The target is the phyllosphere-induced regulator PhyR from Methanobacteriales, or possibly one domain of it.

Target sequence: MDILIVEGESSTVSYLRTIIGRLGHEVVAVVSSGNEAVKKAGDLNPDLVLININLKGKMSGVESAKEIKNRYNIPIIFLTVFIKNCLVKSLQLPEDAVVLSKPISQGKLEYCISRVFSDKE

Starting design, a 71-residue minibinder: SDMEKLVEALLKDPELAPKIMEKLFEAAIGDDEKMEKVMEIVEKIYKKNESLGIRLHKRLFEKHQEILNNQ

This is the structural model for those sequences.
Amino acid sequence: MDILIVEGESSTVSYLRTIIGRLGHEVVAVVSSGNEAVKKAGDLNPDLVLININLKGKMSGVESAKEIKNRYNIPIIFLTVFIKNCLVKSLQLPEDAVVLSKPISQGKLEYCISRVFSDKE
Amino acid sequence: SDMEKLVEALLKDPELAPKIMEKLFEAAIGDDEKMEKVMEIVEKIYKKNESLGIRLHKRLFEKHQEILNNQ
């Protein structure tokens, strides 16, 4: 799979590249803002977007993810230190959103990928 | 443990808890080990008092956005 990473923290990006590679997938780009994420998703048409819910700039990770899904129908996994149920209640994150919570592990990422591609029903 | 004592103290003082957690969160920016501890405290509070946990979580998320946008 071709994966777009949207993350501003370089050590997190380095770790994600490592575990994505171990799972047999490819990182096609890394960006750090919501606006760049929307543009790169359109330009590269990745199979999946990993996006940090907290991004610098006016366009939040939630807003960016909604735009990418609405315009390009690309699946989203949110990356966050925050608790999913709290995000649903406080920030109107969809209840069916797939969240990769820190601490990140290869097993957690693999599970999140499986959820994204099997949750059509 | 020191973490469990802090969790219990924060549960007993819901007006002070957001101020303390905001300072701990701010100090943990850029330090993964500290951030894991901060979020563990929030999770423990959430499990014992869901509404307080949600309030803390929202305040920390907003503080994170504020810090990112001021860089």

The site on the target combines a loop running from I53 to G57, the hydrophobic loop residues V81, F82, I83 and L91, and a helical stretch bearing C86, L87, K89 and S90. The binder meets it mainly with helices 3 and 4. Every structure and outcome here is computed, and none is measured. Each variant makes replacements in the template, meaning the best design so far, and is compared with it.

## Variant 1: E36F/H64Y

The E36F/H64Y variant's predicted affinity rises far above the starting design's. On binder helix 4, Y64 gives up histidine's hydrogen bond to target N54 but still lies against it, and now reaches target F82, a plausible aromatic partner. On helix 3, E36 grazed target P103, whereas F36 finds no lasting contact. Binder F61 gains target L87, while binder E43 and L60 lose their packing. Neither replacement can be credited alone, and both enter the template.

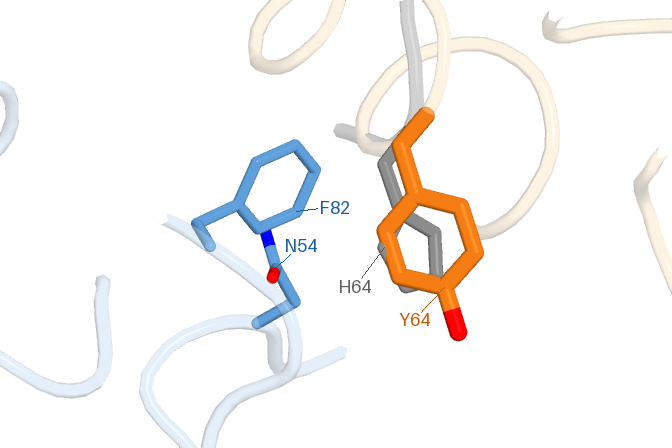
H64Y beside target N54 and F82, with the old side chain gray, the new one orange and target residues blue. Only one of the repeated predictions is pictured each time, with dashes for its possible hydrogen bonds; the text counts only contacts that most of the models share.

## Variant 2: Y46D/H57I

Under Y46D/H57I, modelled binding is far worse. On helix 3, D46 keeps target C86 but trades tyrosine's contact with target N85 for a salt bridge to K89. On helix 4, I57 gains target S90 but loses L87 and I83, including histidine's hydrogen bond to the I83 backbone. The new charge pair apparently cannot offset the losses.

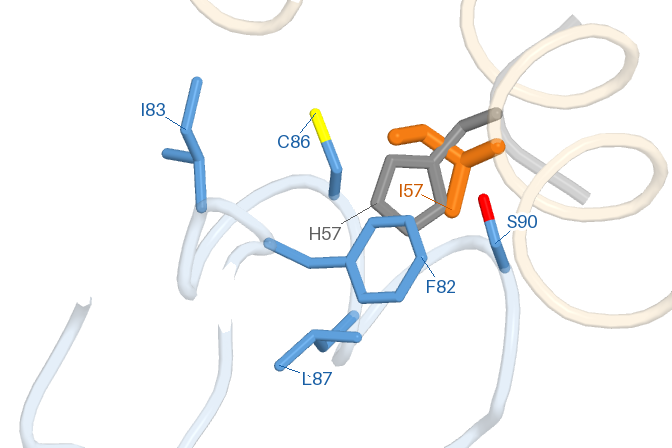
H57I with target F82, I83, C86, L87 and S90.

## Variant 3: F25L/H57I

F25L/H57I is predicted to be strongly affinity-reducing. F25, on binder helix 2, and H57 both rested against target F82, and neither new side chain does. The hydrogen bond to target I83 also disappears again. This pair alone cannot show which loss matters.

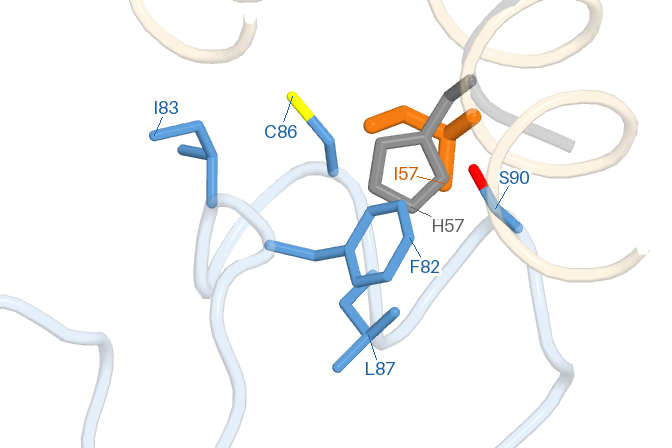
H57I near target F82, I83, C86, L87 and S90.

## Variant 4: M39F/F61W

The M39F/F61W variant's computed affinity sinks far below the template's. Binder M39, on helix 3, touched target F82 and I83, while F61, on helix 4, nestled among target I53, N54, F82, L87 and L91. The bulkier rings may not fit, but the variant cannot be placed reliably, so its contacts are unknown.

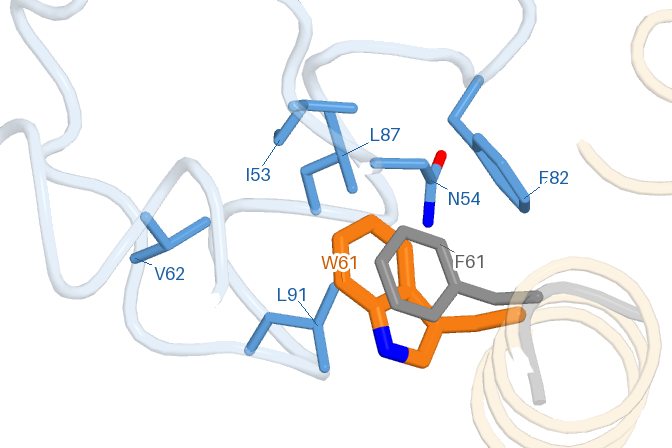
F61W among target I53, N54, V62, F82, L87 and L91.

## Variant 5: H57I

Under H57I alone, predicted binding is worse. Isoleucine keeps target C86 and adds S90, but gives up F82, I83 and L87. Its branched, nonpolar side chain probably cannot match a flat ring that both packs here and hydrogen-bonds to the target backbone.

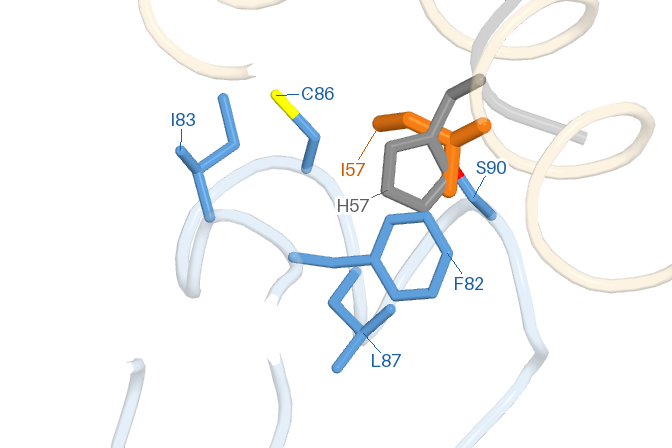
H57I alongside target F82, I83, C86, L87 and S90.

## Variant 6: M39L/E43S/Q65Y

Prediction classes M39L/E43S/Q65Y as strongly affinity-reducing. Binder Q65, on helix 4, hydrogen-bonded to target N54 and the L55 backbone. Binder M39 lay against target F82 and I83, and E43 only brushed the latter. Tyrosine may be unable to copy glutamine's bonds, but no dependable model of the complex is available to check.

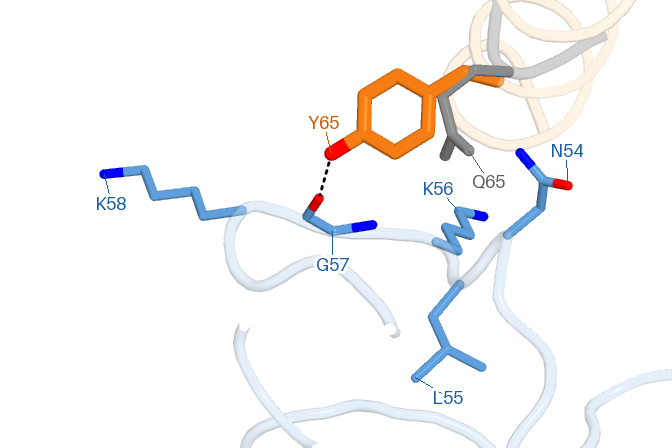
Q65Y with target N54, L55, K56, G57 and K58.

## Variant 7: D32E/F36Q/K37R

The D32E/F36Q/K37R variant's affinity is expected to rise above the template's. None of these helix 3 positions held a stable contact before. Now E32 and Q36 both lean on target P103, perhaps because their flexible side chains can reach its ring, while R37 stays unengaged. Their separate contributions are unknown, and all three join the template.

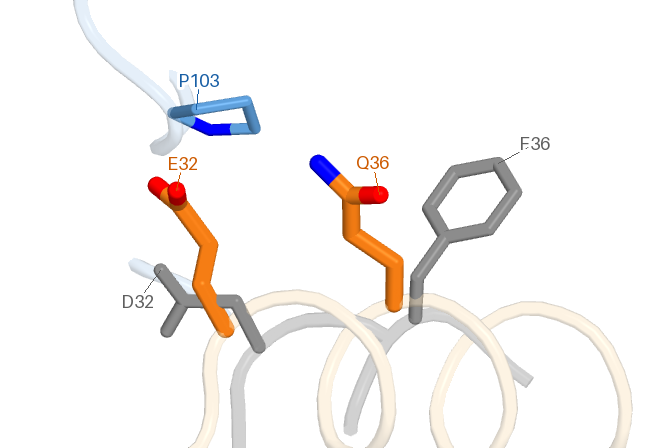
F36Q and D32E beside target P103.

## Variant 8: Y64W/Q71Y

Under Y64W/Q71Y, computed binding is much poorer. W64 touches target N54 and F82 as tyrosine did. At the binder's tail, Y71 loses the hydrogen bond that Q71 made through its backbone to target K56. Either that loss or tryptophan's bulk could be responsible.

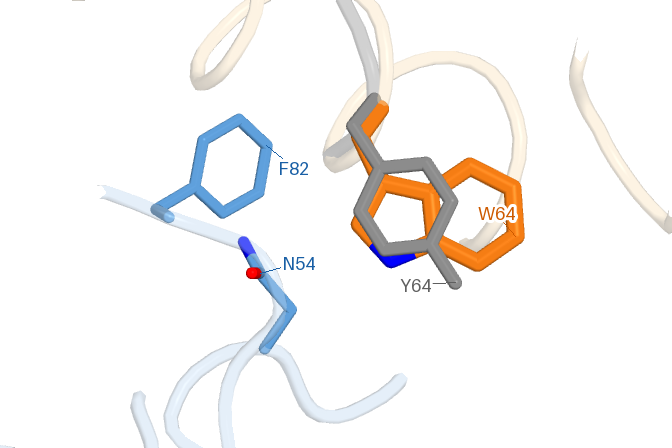
Y64W with target N54 and F82.

## Variant 9: L60I/F61I

L60I/F61I is modelled as strongly affinity-reducing. On helix 4, L60 hardly reached target F82, whereas F61 occupied the patch around target I53, F82, L87 and L91. Isoleucine lacks a ring's broad face and favors helices less than leucine does. Both effects may matter, though the binder's new placement is uncertain.

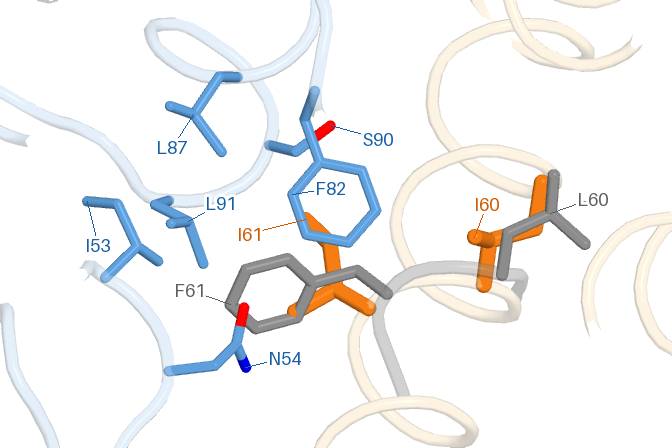
F61I and L60I with target I53, N54, F82, L87, S90 and L91.

## Variant 10: F61W/Y64G

The F61W/Y64G variant's predicted affinity falls far below the template's. Both original rings contacted target N54 and F82. Tryptophan may crowd that surface, while glycine removes a side chain and may loosen the helix. No trustworthy arrangement emerges to test either idea.

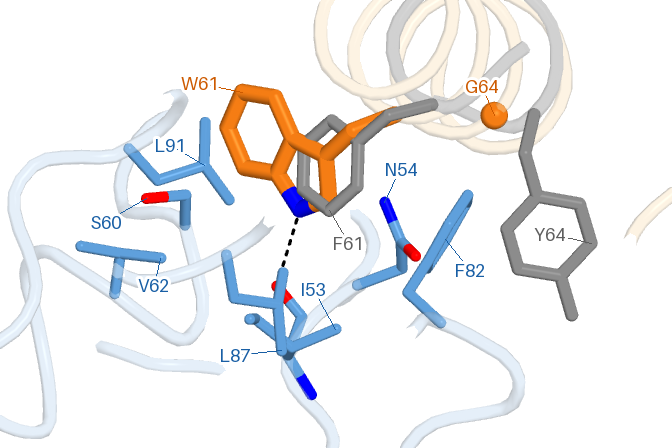
F61W and Y64G with target I53, N54, S60, V62, F82, L87 and L91.

## Variant 11: M39I

Under M39I, binding is expected to be far worse. I39 keeps methionine's contact with target F82 and adds I83, yet binder V42 and H57 stop packing against that same I83, and binder E32 leaves target P103. A rigid, branched side chain seems to disturb neighbors that flexible methionine accommodates.

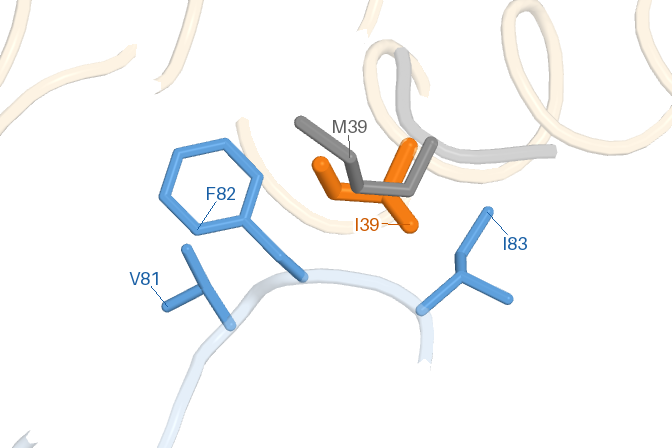
M39I beside target V81, F82 and I83.

## Variant 12: M35D/E50Q/N69W

M35D/E50Q/N69W is computed to be strongly affinity-reducing. On helix 3, charged D35 nearly loses the hydrophobic target V81 that methionine covered. On helix 4, Q50 turns a salt bridge with target K89 into a hydrogen bond, and W69 exchanges a hydrogen bond to the target G57 backbone for packing against target G57 and K58. Any of these could contribute.

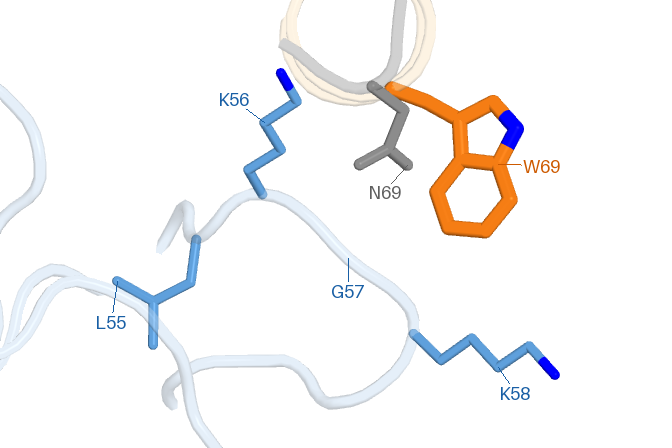
N69W with target L55, K56, G57 and K58.

## Variant 13: F25L

The F25L variant's modelled affinity climbs above the template's. Leucine drops phenylalanine's contact with target F82, while binder M39 gains target V81. These contacts do not clearly explain the gain, but F25L joins the template. It earlier fared badly alongside H57I, so a poor combination need not rule out each of its members.

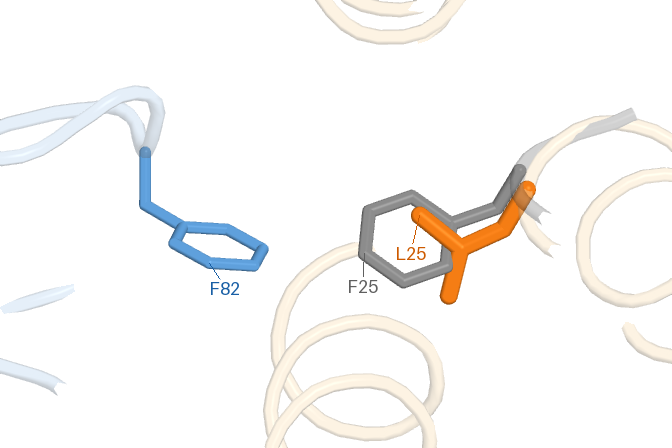
F25L near target F82.

## Variant 14: E40K

Under E40K, predicted binding is essentially unaffected. Neither side chain at this helix 3 position engages the target steadily, which probably explains why reversing the charge matters little. The template keeps E40.

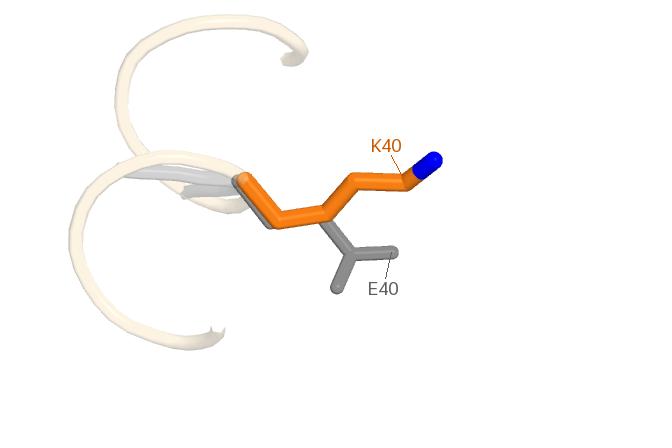
E40K, with no target residue close enough to draw.

## Variant 15: I54Y/H57F/Y64L

The predicted class of I54Y/H57F/Y64L is strongly affinity-reducing. Along helix 4, Y54 keeps target K89 and adds S90, and L64 retains target N54 and F82. F57 preserves much of histidine's packing and adds target S90, but loses I83 and its backbone hydrogen bond. Binder V42, Y46 and K58 also shed contacts. A ring alone may not suffice at position 57, though the cause is not isolated.

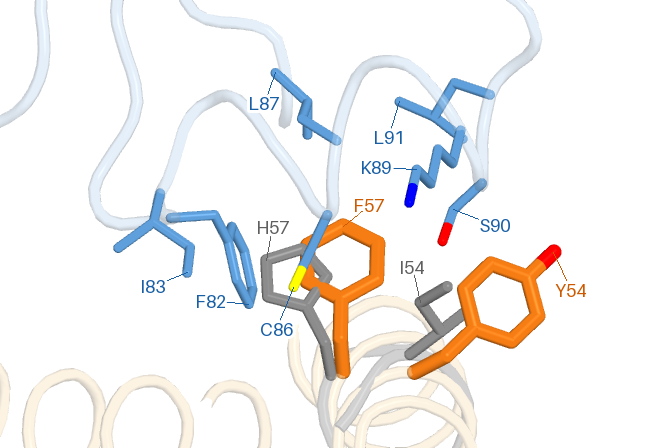
H57F and I54Y with target F82, I83, C86, L87, K89, S90 and L91.

## Variant 16: Y46T/L60F

The Y46T/L60F variant's computed affinity drops far below the template's. Binder Y46 lay over target N85 and C86 and hydrogen-bonded to K89, while binder L60 skimmed target F82. Threonine may be too short or phenylalanine too large, but the modelled complex is too uncertain to tell.

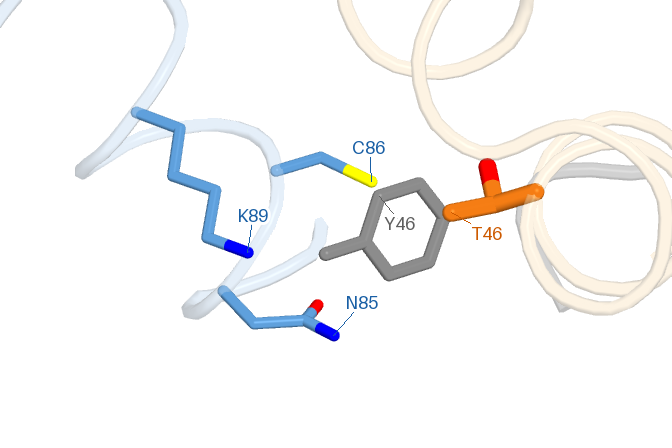
Y46T beside target N85, C86 and K89.

## Variant 17: H57N

Under H57N, modelled binding is far weaker. Asparagine keeps the hydrogen bond to the target I83 backbone and still touches F82 and C86, but no longer packs against I83 or L87. Binder Q36 also leaves target P103. The hydrogen bond therefore appears insufficient without the ring's packing.

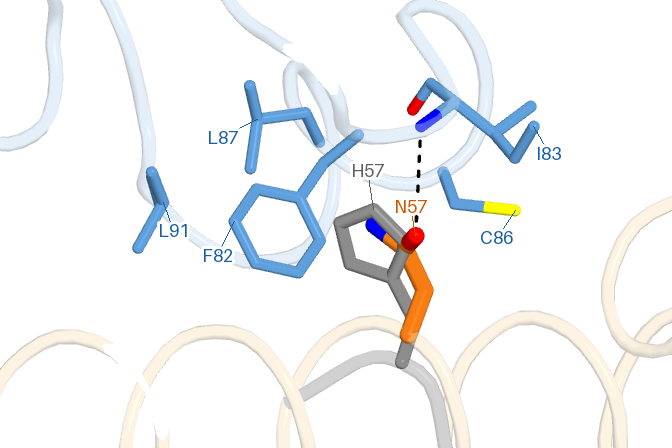
H57N with target F82, I83, C86, L87 and L91.

## The resulting design

The best design is variant 13, which differs from the start by F25L/D32E/E36Q/K37R/H64Y. It is predicted to bind far better than the start, through a confidently modelled interface.

Final sequence: SDMEKLVEALLKDPELAPKIMEKLLEAAIGDEEKMQRVMEIVEKIYKKNESLGIRLHKRLFEKYQEILNNQ

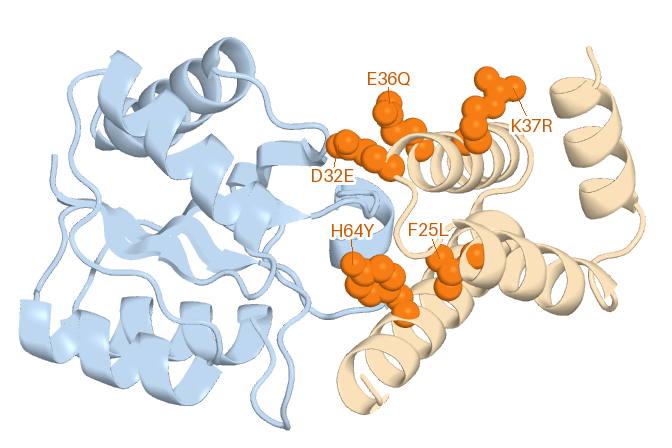
The whole final complex, with the target pale blue, the binder pale orange and side chains that differ from the start as orange spheres.

The predictions favor a binder that surrounds target F82 with closely fitted side chains. On the binder, that means flexible methionine at 39, histidine at 57 for both ring packing and a hydrogen bond to the target backbone, phenylalanine at 61 and tyrosine at 64. The evidence for the last two comes only from combined replacements. At binder position 25, leucine is preferred to phenylalanine.

Around this core, the favored design keeps hydrophobic M35 and V42 on target V81 and I83, Q36 on target P103, and aromatic Y46 and acidic E50 at target K89. Binder Q65, N69 and the Q71 backbone hydrogen-bond to the target loop from N54 to G57, with binder L68 packed alongside.

The predictions argue against isoleucine at binder position 39 and isoleucine or asparagine at 57. Less directly, they discourage resizing the rings at 46, 61 and 64, or trading the outer hydrogen bonds for aromatic bulk.